Ranking minibinder variants against elongation factor 1-delta

The target is elongation factor 1-delta: PMRQVEPPKKVAAAAAVYDEDDDIDLFGSDEEDDKEAARLREERLRQYAEKKAKKPALVAKSSILLDVKPWDDETDMAQLEACVRSVQLDGLTWGASKLVPVGYGIRKLQIQCVVEDDKVGTDMLEEEITKFEEHVQSVDIAAFNKI

The starting minibinder is: NDDLEDHFVAFIAASDFYSDKEFAYYYDKLKNLLKENGDSEEAKDLLEDLEEMFGDEIEEVRKRLAAQ

A model of the two together, with the target as the first chain:
């Protein structure tokens, strides 16, 4: 399921509407579809950045996809996501997220955000998110697109 | 201004997360947001970009949903 992206403010209200059949991915049938979709997402972000570069009055921003990993399969992933989304920084807007299986019954949180480059850095995001030591083992940058 | 762009970029970035129902819902929600700000040059530009980038896909999504 996908989280809703709220209009204009920093914290997206998560409507994690998971379809009842989220186990379809367990058969591995969607892996190539996922890779193609990721390439399309990357291409569209690149296309937008090219168009933006031709427009006046630019504010430099980046789209960042984070992988947030829990300690184990017993970690409350809903609480982990709530912790991540509770991070509020000037210039940070949270977007959609999903839970991605990584093996052994463990899922990572993959969550997107948009940042203003002059206000929010990846180090700041990693630092703030890893403060939730009870839930968060690590944070990695899964994708980074300057826009 | 920047908030409109944030929502647009978030939609692009989430395009591989959405089911057809979610895609149509959030596409329409974003489109309406841009139309509500339609006097803004930024909103007009983003609306053009939205339709150029996703116009074929939203048509296909709506066809699939209507066939259900």
């Amino acid at each position: 399921p996908m989280r809703q992206v709220e209009p204009p403010k920093k914290v997206a209200a998560a409507a994690a509407v998971y379809d009842e059949d989220d186990d379809i991915d367990l058969f591995g049938s969607d892996e190539e579809d996922d890779k193609e979709a990721a390439r399309l997402r990357e291409e569209r972000l690149r296309q937008y950045a090219e168009k933006k570069a031709k427009k006046p009055a630019l504010v430099a921003k980046s789209s960042i996809l984070l992988d947030v990993k829990p300690w184990d399969d017993e970690t409350d992933m809903a609480q982990l996501e709530a912790c991540v989304r509770s991070v509020q920084l000037d210039g940070l807007t949270w977007g959609a997220s999903k839970l991605v299986p990584v093996g052994y019954g463990i899922r990572k949180l993959q969550i997107q955000c948009v940042v203003e480059d002059d206000k929010v850095g990846t180090d700041m995001l990693e630092e703030e998110i890893t403060k939730f030591e009870e839930h968060v083992q690590s944070v990695d940058i899964a994708a980074f697109n300057k826009i | 201004n920047d908030d409109l762009e944030d929502h647009f970029v978030a939609f692009i970035a989430a395009s591989d997360f959405y089911s057809d129902k979610e895609f149509a819902y959030y596409y329409d929600k974003l489109k309406n947001l841009l139309k509500e700000n339609g006097d803004s040059e930024e909103a007009k530009d983003l609306l053009e970009d939205l339709e150029e980038m996703f116009g074929d896909e939203i048509e296909e999504v709506r066809k699939r949903l209507a066939a259900q």

All structures and outcomes here are computed predictions, and none has been tested by experiment.

The first variant carries I12L and A13Q in the binder's first helix, and it ranks worse than the start. Originally, I12 lies against the target's R44 and L45, and A13 against its Q112. The variant cannot be placed reliably on the target. Reshaping one side chain and lengthening its neighbour may spoil a close fit, but their effects cannot be separated. The start remains the incumbent, the design on which the next variant is built.

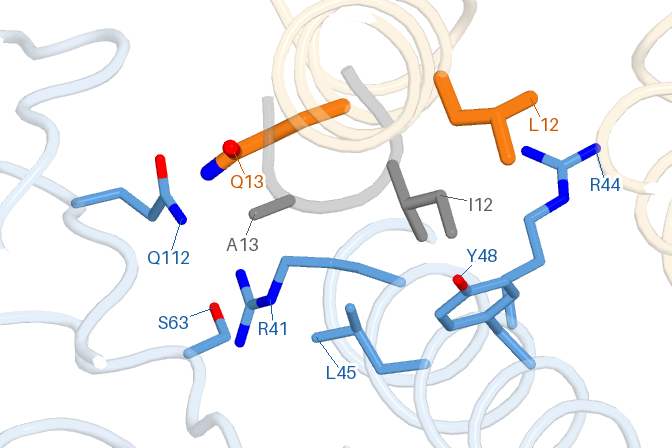
I12L and A13Q laid onto the earlier pose near target R44, L45 and Q112, with old side chains gray, new ones orange and target residues blue. Throughout, dashed lines are the polar contacts of just the one model drawn; a bond that most other predictions lack is treated as absent in the text.

Combining D3I in a loop, D6W in the first helix and L33I in the second also ranks worse. Binder D3 and L33 have no steady partners on the target, whereas D6 forms a salt bridge with target K61, hydrogen bonds to T93 and touches V114. The new arrangement is uncertain, but the old contacts make D6W the main suspect.

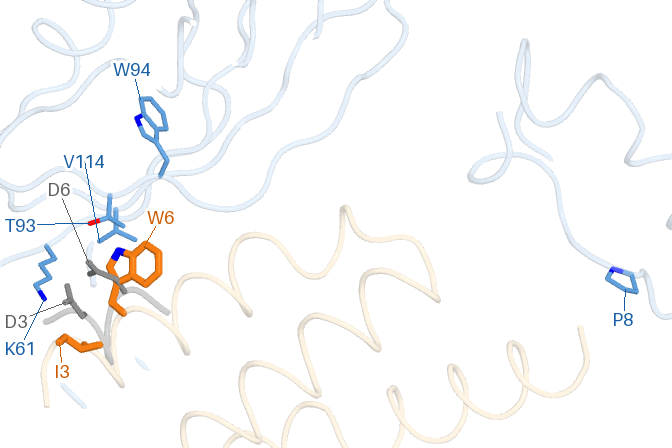
D6W and D3I, with target K61, T93 and V114.

Pairing I12L with F17E, both in the first helix, gives a worse ranking. The binder's F17 ring rests on target A96, S97 and K98. Glutamate could in principle pair with that lysine, but it gives up a broad aromatic surface, and no dependable complex emerges. I12L may share the blame.

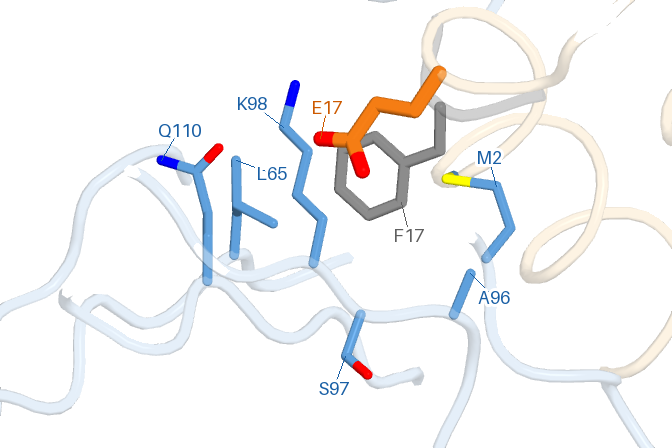
F17E laid onto the earlier pose beside target A96, S97 and K98.

With F8H in the first helix and Y26R in the second, the design ranks worse. In the incumbent, F8 leans on target Y48 and Y26 on target Q4. Both replacements are more polar and may pack less well, though the modelled placement is too uncertain to show what they do.

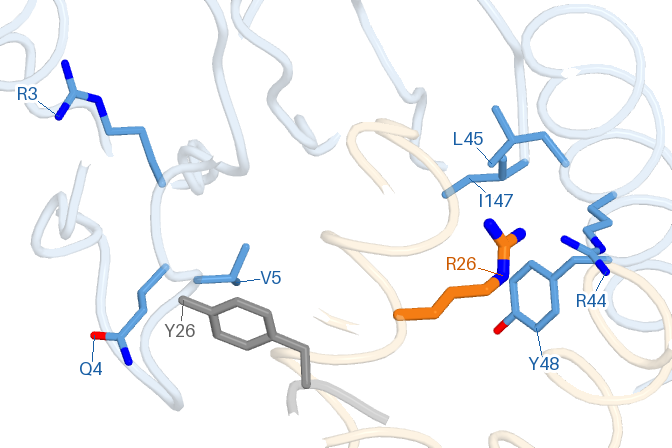
Y26R laid onto the earlier pose, with target R3, Q4 and V5.

D6W on its own ranks worse too. Tryptophan cannot reproduce the aspartate's salt bridge to target K61, and it puts a bulky ring where a small carboxylate bonded to target T93. The binder again has no clear position. Since this mutation stands alone, it suggests that this spot on the target's strands suits a short acidic side chain.

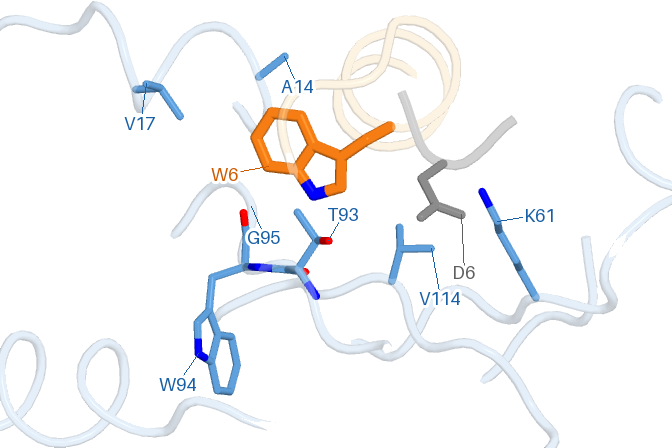
D6W, with target K61, T93, W94 and V114.

Next comes V9I in the first helix, which ranks far better. Valine sits among the target's Y48, V114 and I147, where a helix meets the strands. Isoleucine keeps those neighbours and also reaches target K61, so its extra carbon probably fills this largely hydrophobic site more completely.

The binder shifts as well. Its S15 gains a hydrogen bond to target R44 and its D16 meets target L40, while its D49 loses a salt bridge to target K51. The V9I design becomes the incumbent.

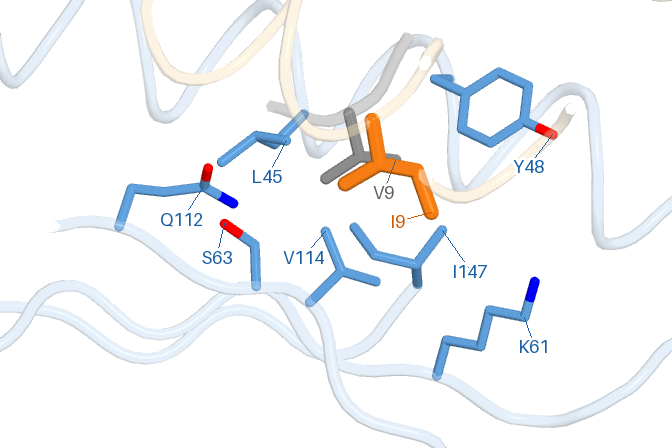
V9I among target Y48, K61, V114 and I147.

Adding D16P and F17Y to the first helix makes the design rank worse. Binder D16 touches target A37 and L40, but proline moves over to A38, R41 and E42. Where F17 rested on target A37 and K98, tyrosine meets L65 and forms a backbone hydrogen bond with K98. The shifted binder loses the bond from its S15 to target R44, so the rearrangement may cost more than it gains.

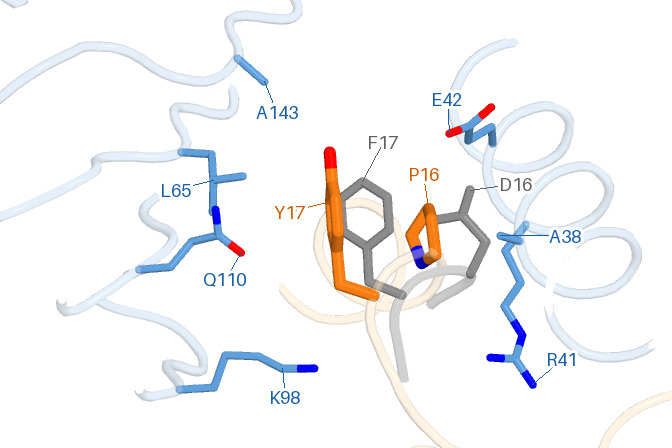
F17Y and D16P near target A38, R41, L65 and K98, with the old binder laid onto the new pose.

A variant with E5L in the first helix and D45I and E57I in the third ranks far worse. Binder E5 hydrogen bonds to target Y48 and forms salt bridges with K52 and K61. Binder D45 touches target K55, and E57 pairs with target R44. Each mutation removes a negative charge facing positive ones, which plausibly explains why no reliable complex is predicted.

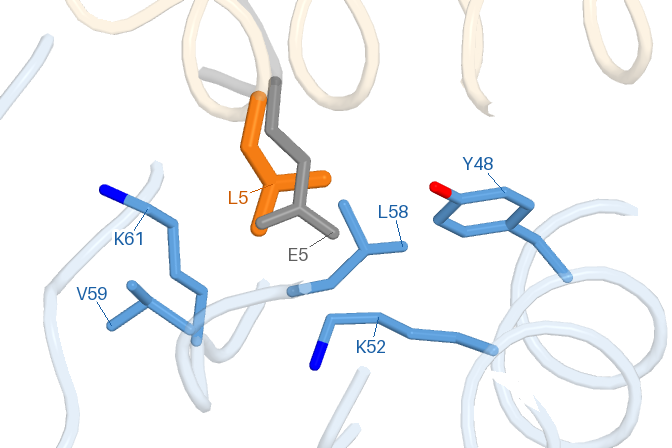
E5L, with target Y48, K52 and K61.

Together, A10S and F17Y in the first helix and L46R in the third rank worse. Binder A10 only grazes the target, while serine hydrogen bonds to its Q112. The tyrosine lies along target A96, S97 and K98, leaving A37, and the arginine keeps leucine's contact with target Y48. Salt bridges appear elsewhere, but binder S15 loses its bond to target R44 and binder I12 leaves Y48. These mixed changes do not clearly explain the result.

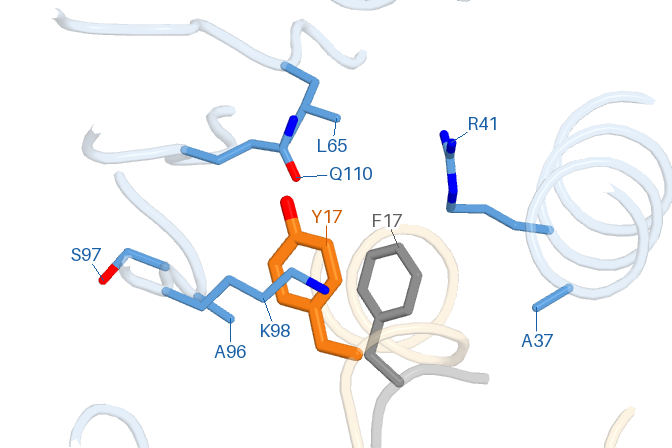
F17Y beside target A96, S97 and K98.

D16P returns alongside D49F in the third helix, and this pair ranks better. Proline keeps the aspartate's contacts with target A37 and L40 and adds R41. Phenylalanine gives up a salt bridge to target K55 but spreads across Y48, K51 and K55, while binder D45 takes over the charge pairing with K55.

The long carbon stems of lysines can make a good bed for an aromatic ring, which may help here. Neither mutation is tested alone, however, and D16P has also appeared in a worse variant. Both join V9I in the incumbent.

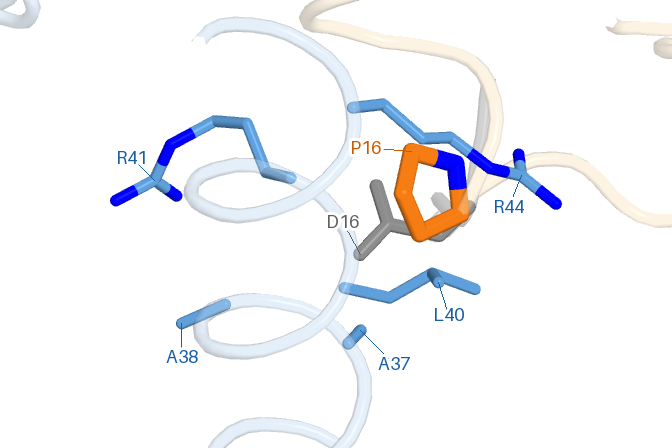
D16P, with target A37, L40 and R41.

Introducing I12L and S15Y into the first helix yields a worse ranking. Leucine touches target R44, L45 and Y48 just as isoleucine does, and tyrosine keeps serine's hydrogen bond to R44 while also pressing against it. But binder E57 loses its salt bridge to that arginine, and binder F17 leaves target K98. The added bulk may disturb the arrangement around R44, although I12L has been in worse variants before.

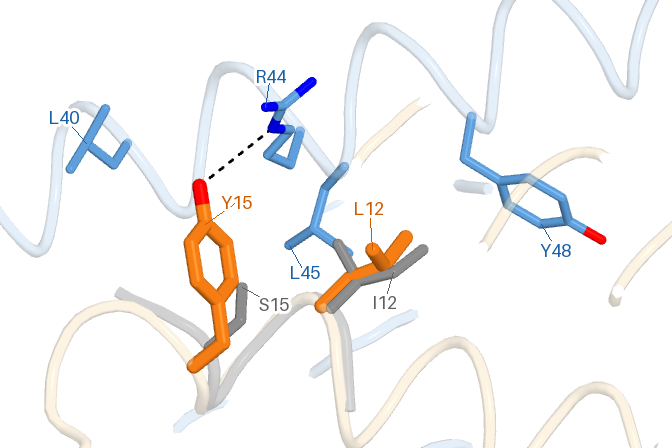
I12L and S15Y, with target R44, L45 and Y48.

The single mutation A13R, in the first helix, ranks far worse. Alanine fits against target R41 and Q112. Arginine touches target L45 and makes a backbone hydrogen bond with R41, but also brings its positive charge close to that of R41. The binder moves, and its E5 loses the salt bridge to target K61. Crowding and repulsion are both likely causes.

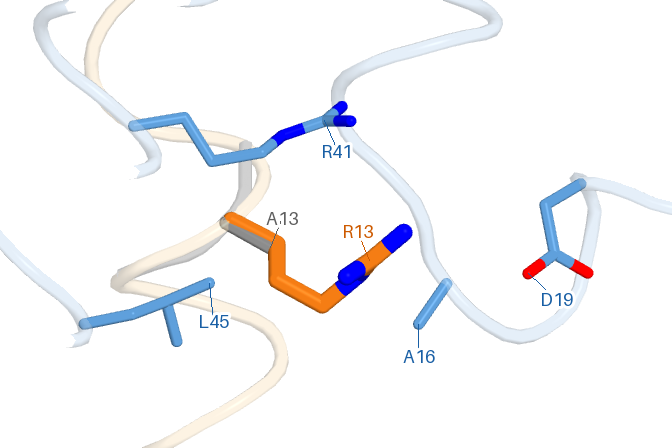
A13R near target R41 and L45, with the old binder laid onto the new pose.

E5Y and F17A, toward opposite ends of the first helix, together rank far worse. Tyrosine lacks the charge that pairs E5 with target K52 and K61, and alanine lacks the ring that covers target A37, R41 and K98. The variant has no trustworthy placement, perhaps because both ends of the helix lose their footing.

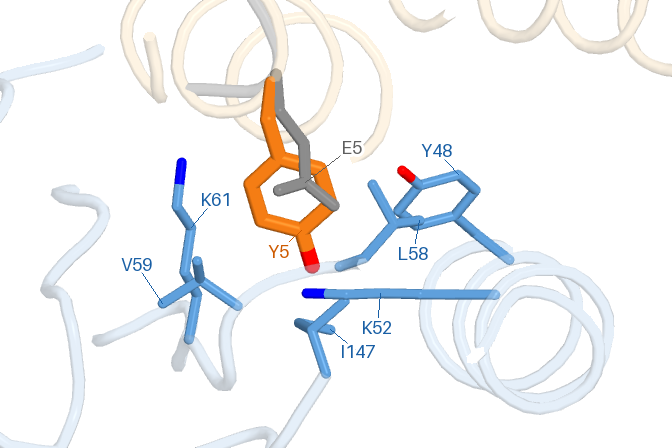
E5Y laid onto the earlier pose near target Y48, K52 and K61.

Changing the same helix with E5Q, I9Y and P16F also ranks far worse. Glutamine removes E5's charge, tyrosine brings a large ring to I9's site among target Y48, V114 and I147, and phenylalanine replaces the compact proline beside target A37, L40 and R41. The new contacts are uncertain, so lost salt bridges and overfilling both remain possible explanations.

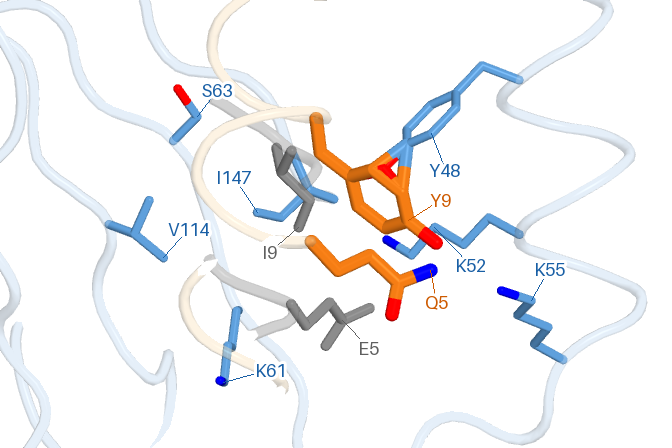
I9Y and E5Q, with target Y48, K52, K61, V114 and I147.

With S15T and P16T in the first helix, the ranking is about the same. T15 preserves serine's hydrogen bond to target R44, and T16 meets target A37, L40 and R41 as proline does. Despite a shift in pose, these small side chains seem able to do the same jobs. The incumbent keeps S15 and P16.

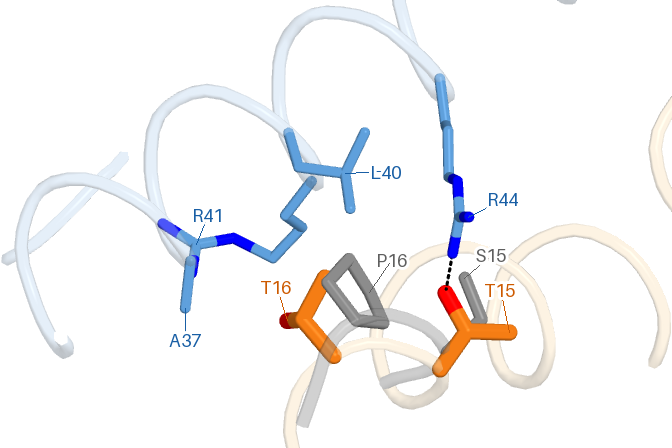
P16T and S15T beside target A37, L40, R41 and R44.

A variant combining F8D, A10V and F17W in the first helix ranks better. Aspartate retains only a glancing contact with target Y48, where F8 used to rest. Valine settles onto target G95, which alanine hardly reached. Tryptophan keeps F17's contacts with target A37, R41 and K98, extends to A38 and hydrogen bonds to D34.

The pose shifts, bringing binder F49 onto target K52 and taking binder I9 away from target I147. Tryptophan's larger ring and its NH donor offer an appealing explanation, but the gain belongs to the three mutations together. All are carried into the incumbent.

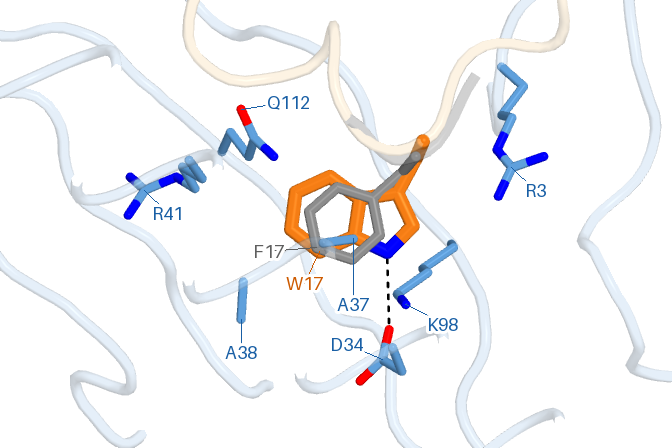
F17W, with target D34, A37, A38, R41 and K98.

A13Q with W17K, again in the first helix, ranks far worse. In the incumbent, A13 makes a backbone hydrogen bond with target Q112, and W17 spans from target D34 to K98. The variant cannot be positioned with confidence. Glutamine may be too long for alanine's space, while lysine removes the ring and would put a positive charge near target R41 and K98.

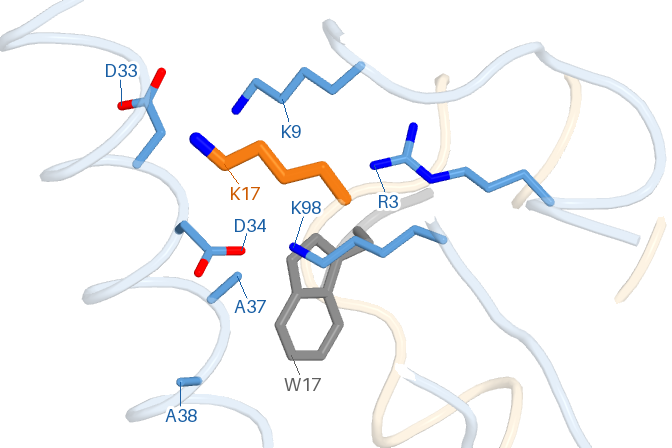
W17K laid onto the earlier pose near target D34, A37, A38 and K98.

The best design overall carries F8D, V9I, A10V, D16P, F17W and D49F, ranks far better than the start and has a confidently predicted interface. Its sequence is: NDDLEDHDIVFIAASPWYSDKEFAYYYDKLKNLLKENGDSEEAKDLLEFLEEMFGDEIEEVRKRLAAQ

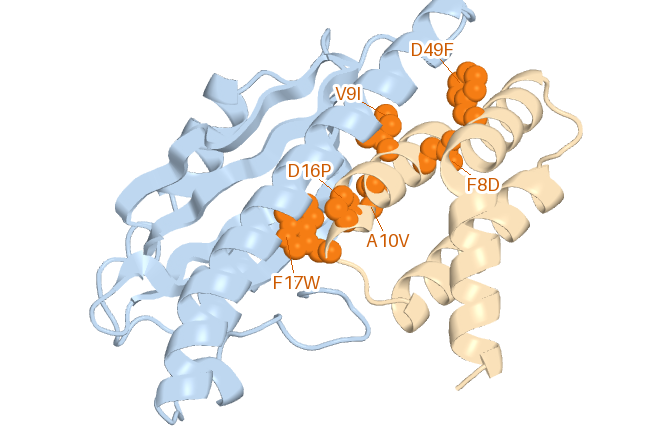
The whole final complex, with the target pale blue, the binder pale orange and side chains that differ from the start as orange spheres.

The predictions favor a binder whose first helix touches both the target's helix and its strands, with the third helix adding contacts along the target's helix. The clearest preferences come from single mutations. Binder position 9 favors isoleucine over valine against target Y48, K61 and V114. Position 6 favors aspartate over tryptophan beside target K61 and T93, and position 13 favors a small alanine over arginine near target R41 and Q112.

Evidence from combined mutations is less direct. It supports acidic residues at binder positions 5, 45 and 57, facing target K52, K55 and R44 respectively. It also supports tryptophan at 17 near target D34, phenylalanine at 49 across target Y48 and the nearby lysines, and valine at 10 over target G95. Isoleucine is the safer choice at 12, a small hydroxyl side chain suits 15, and either proline or threonine serves at 16.

The changes to avoid, on these predictions, are stripping the acids from binder positions 5 and 6, placing positive charge near target R41, removing the aromatic ring at 17, and putting bulky side chains at 6 or 13.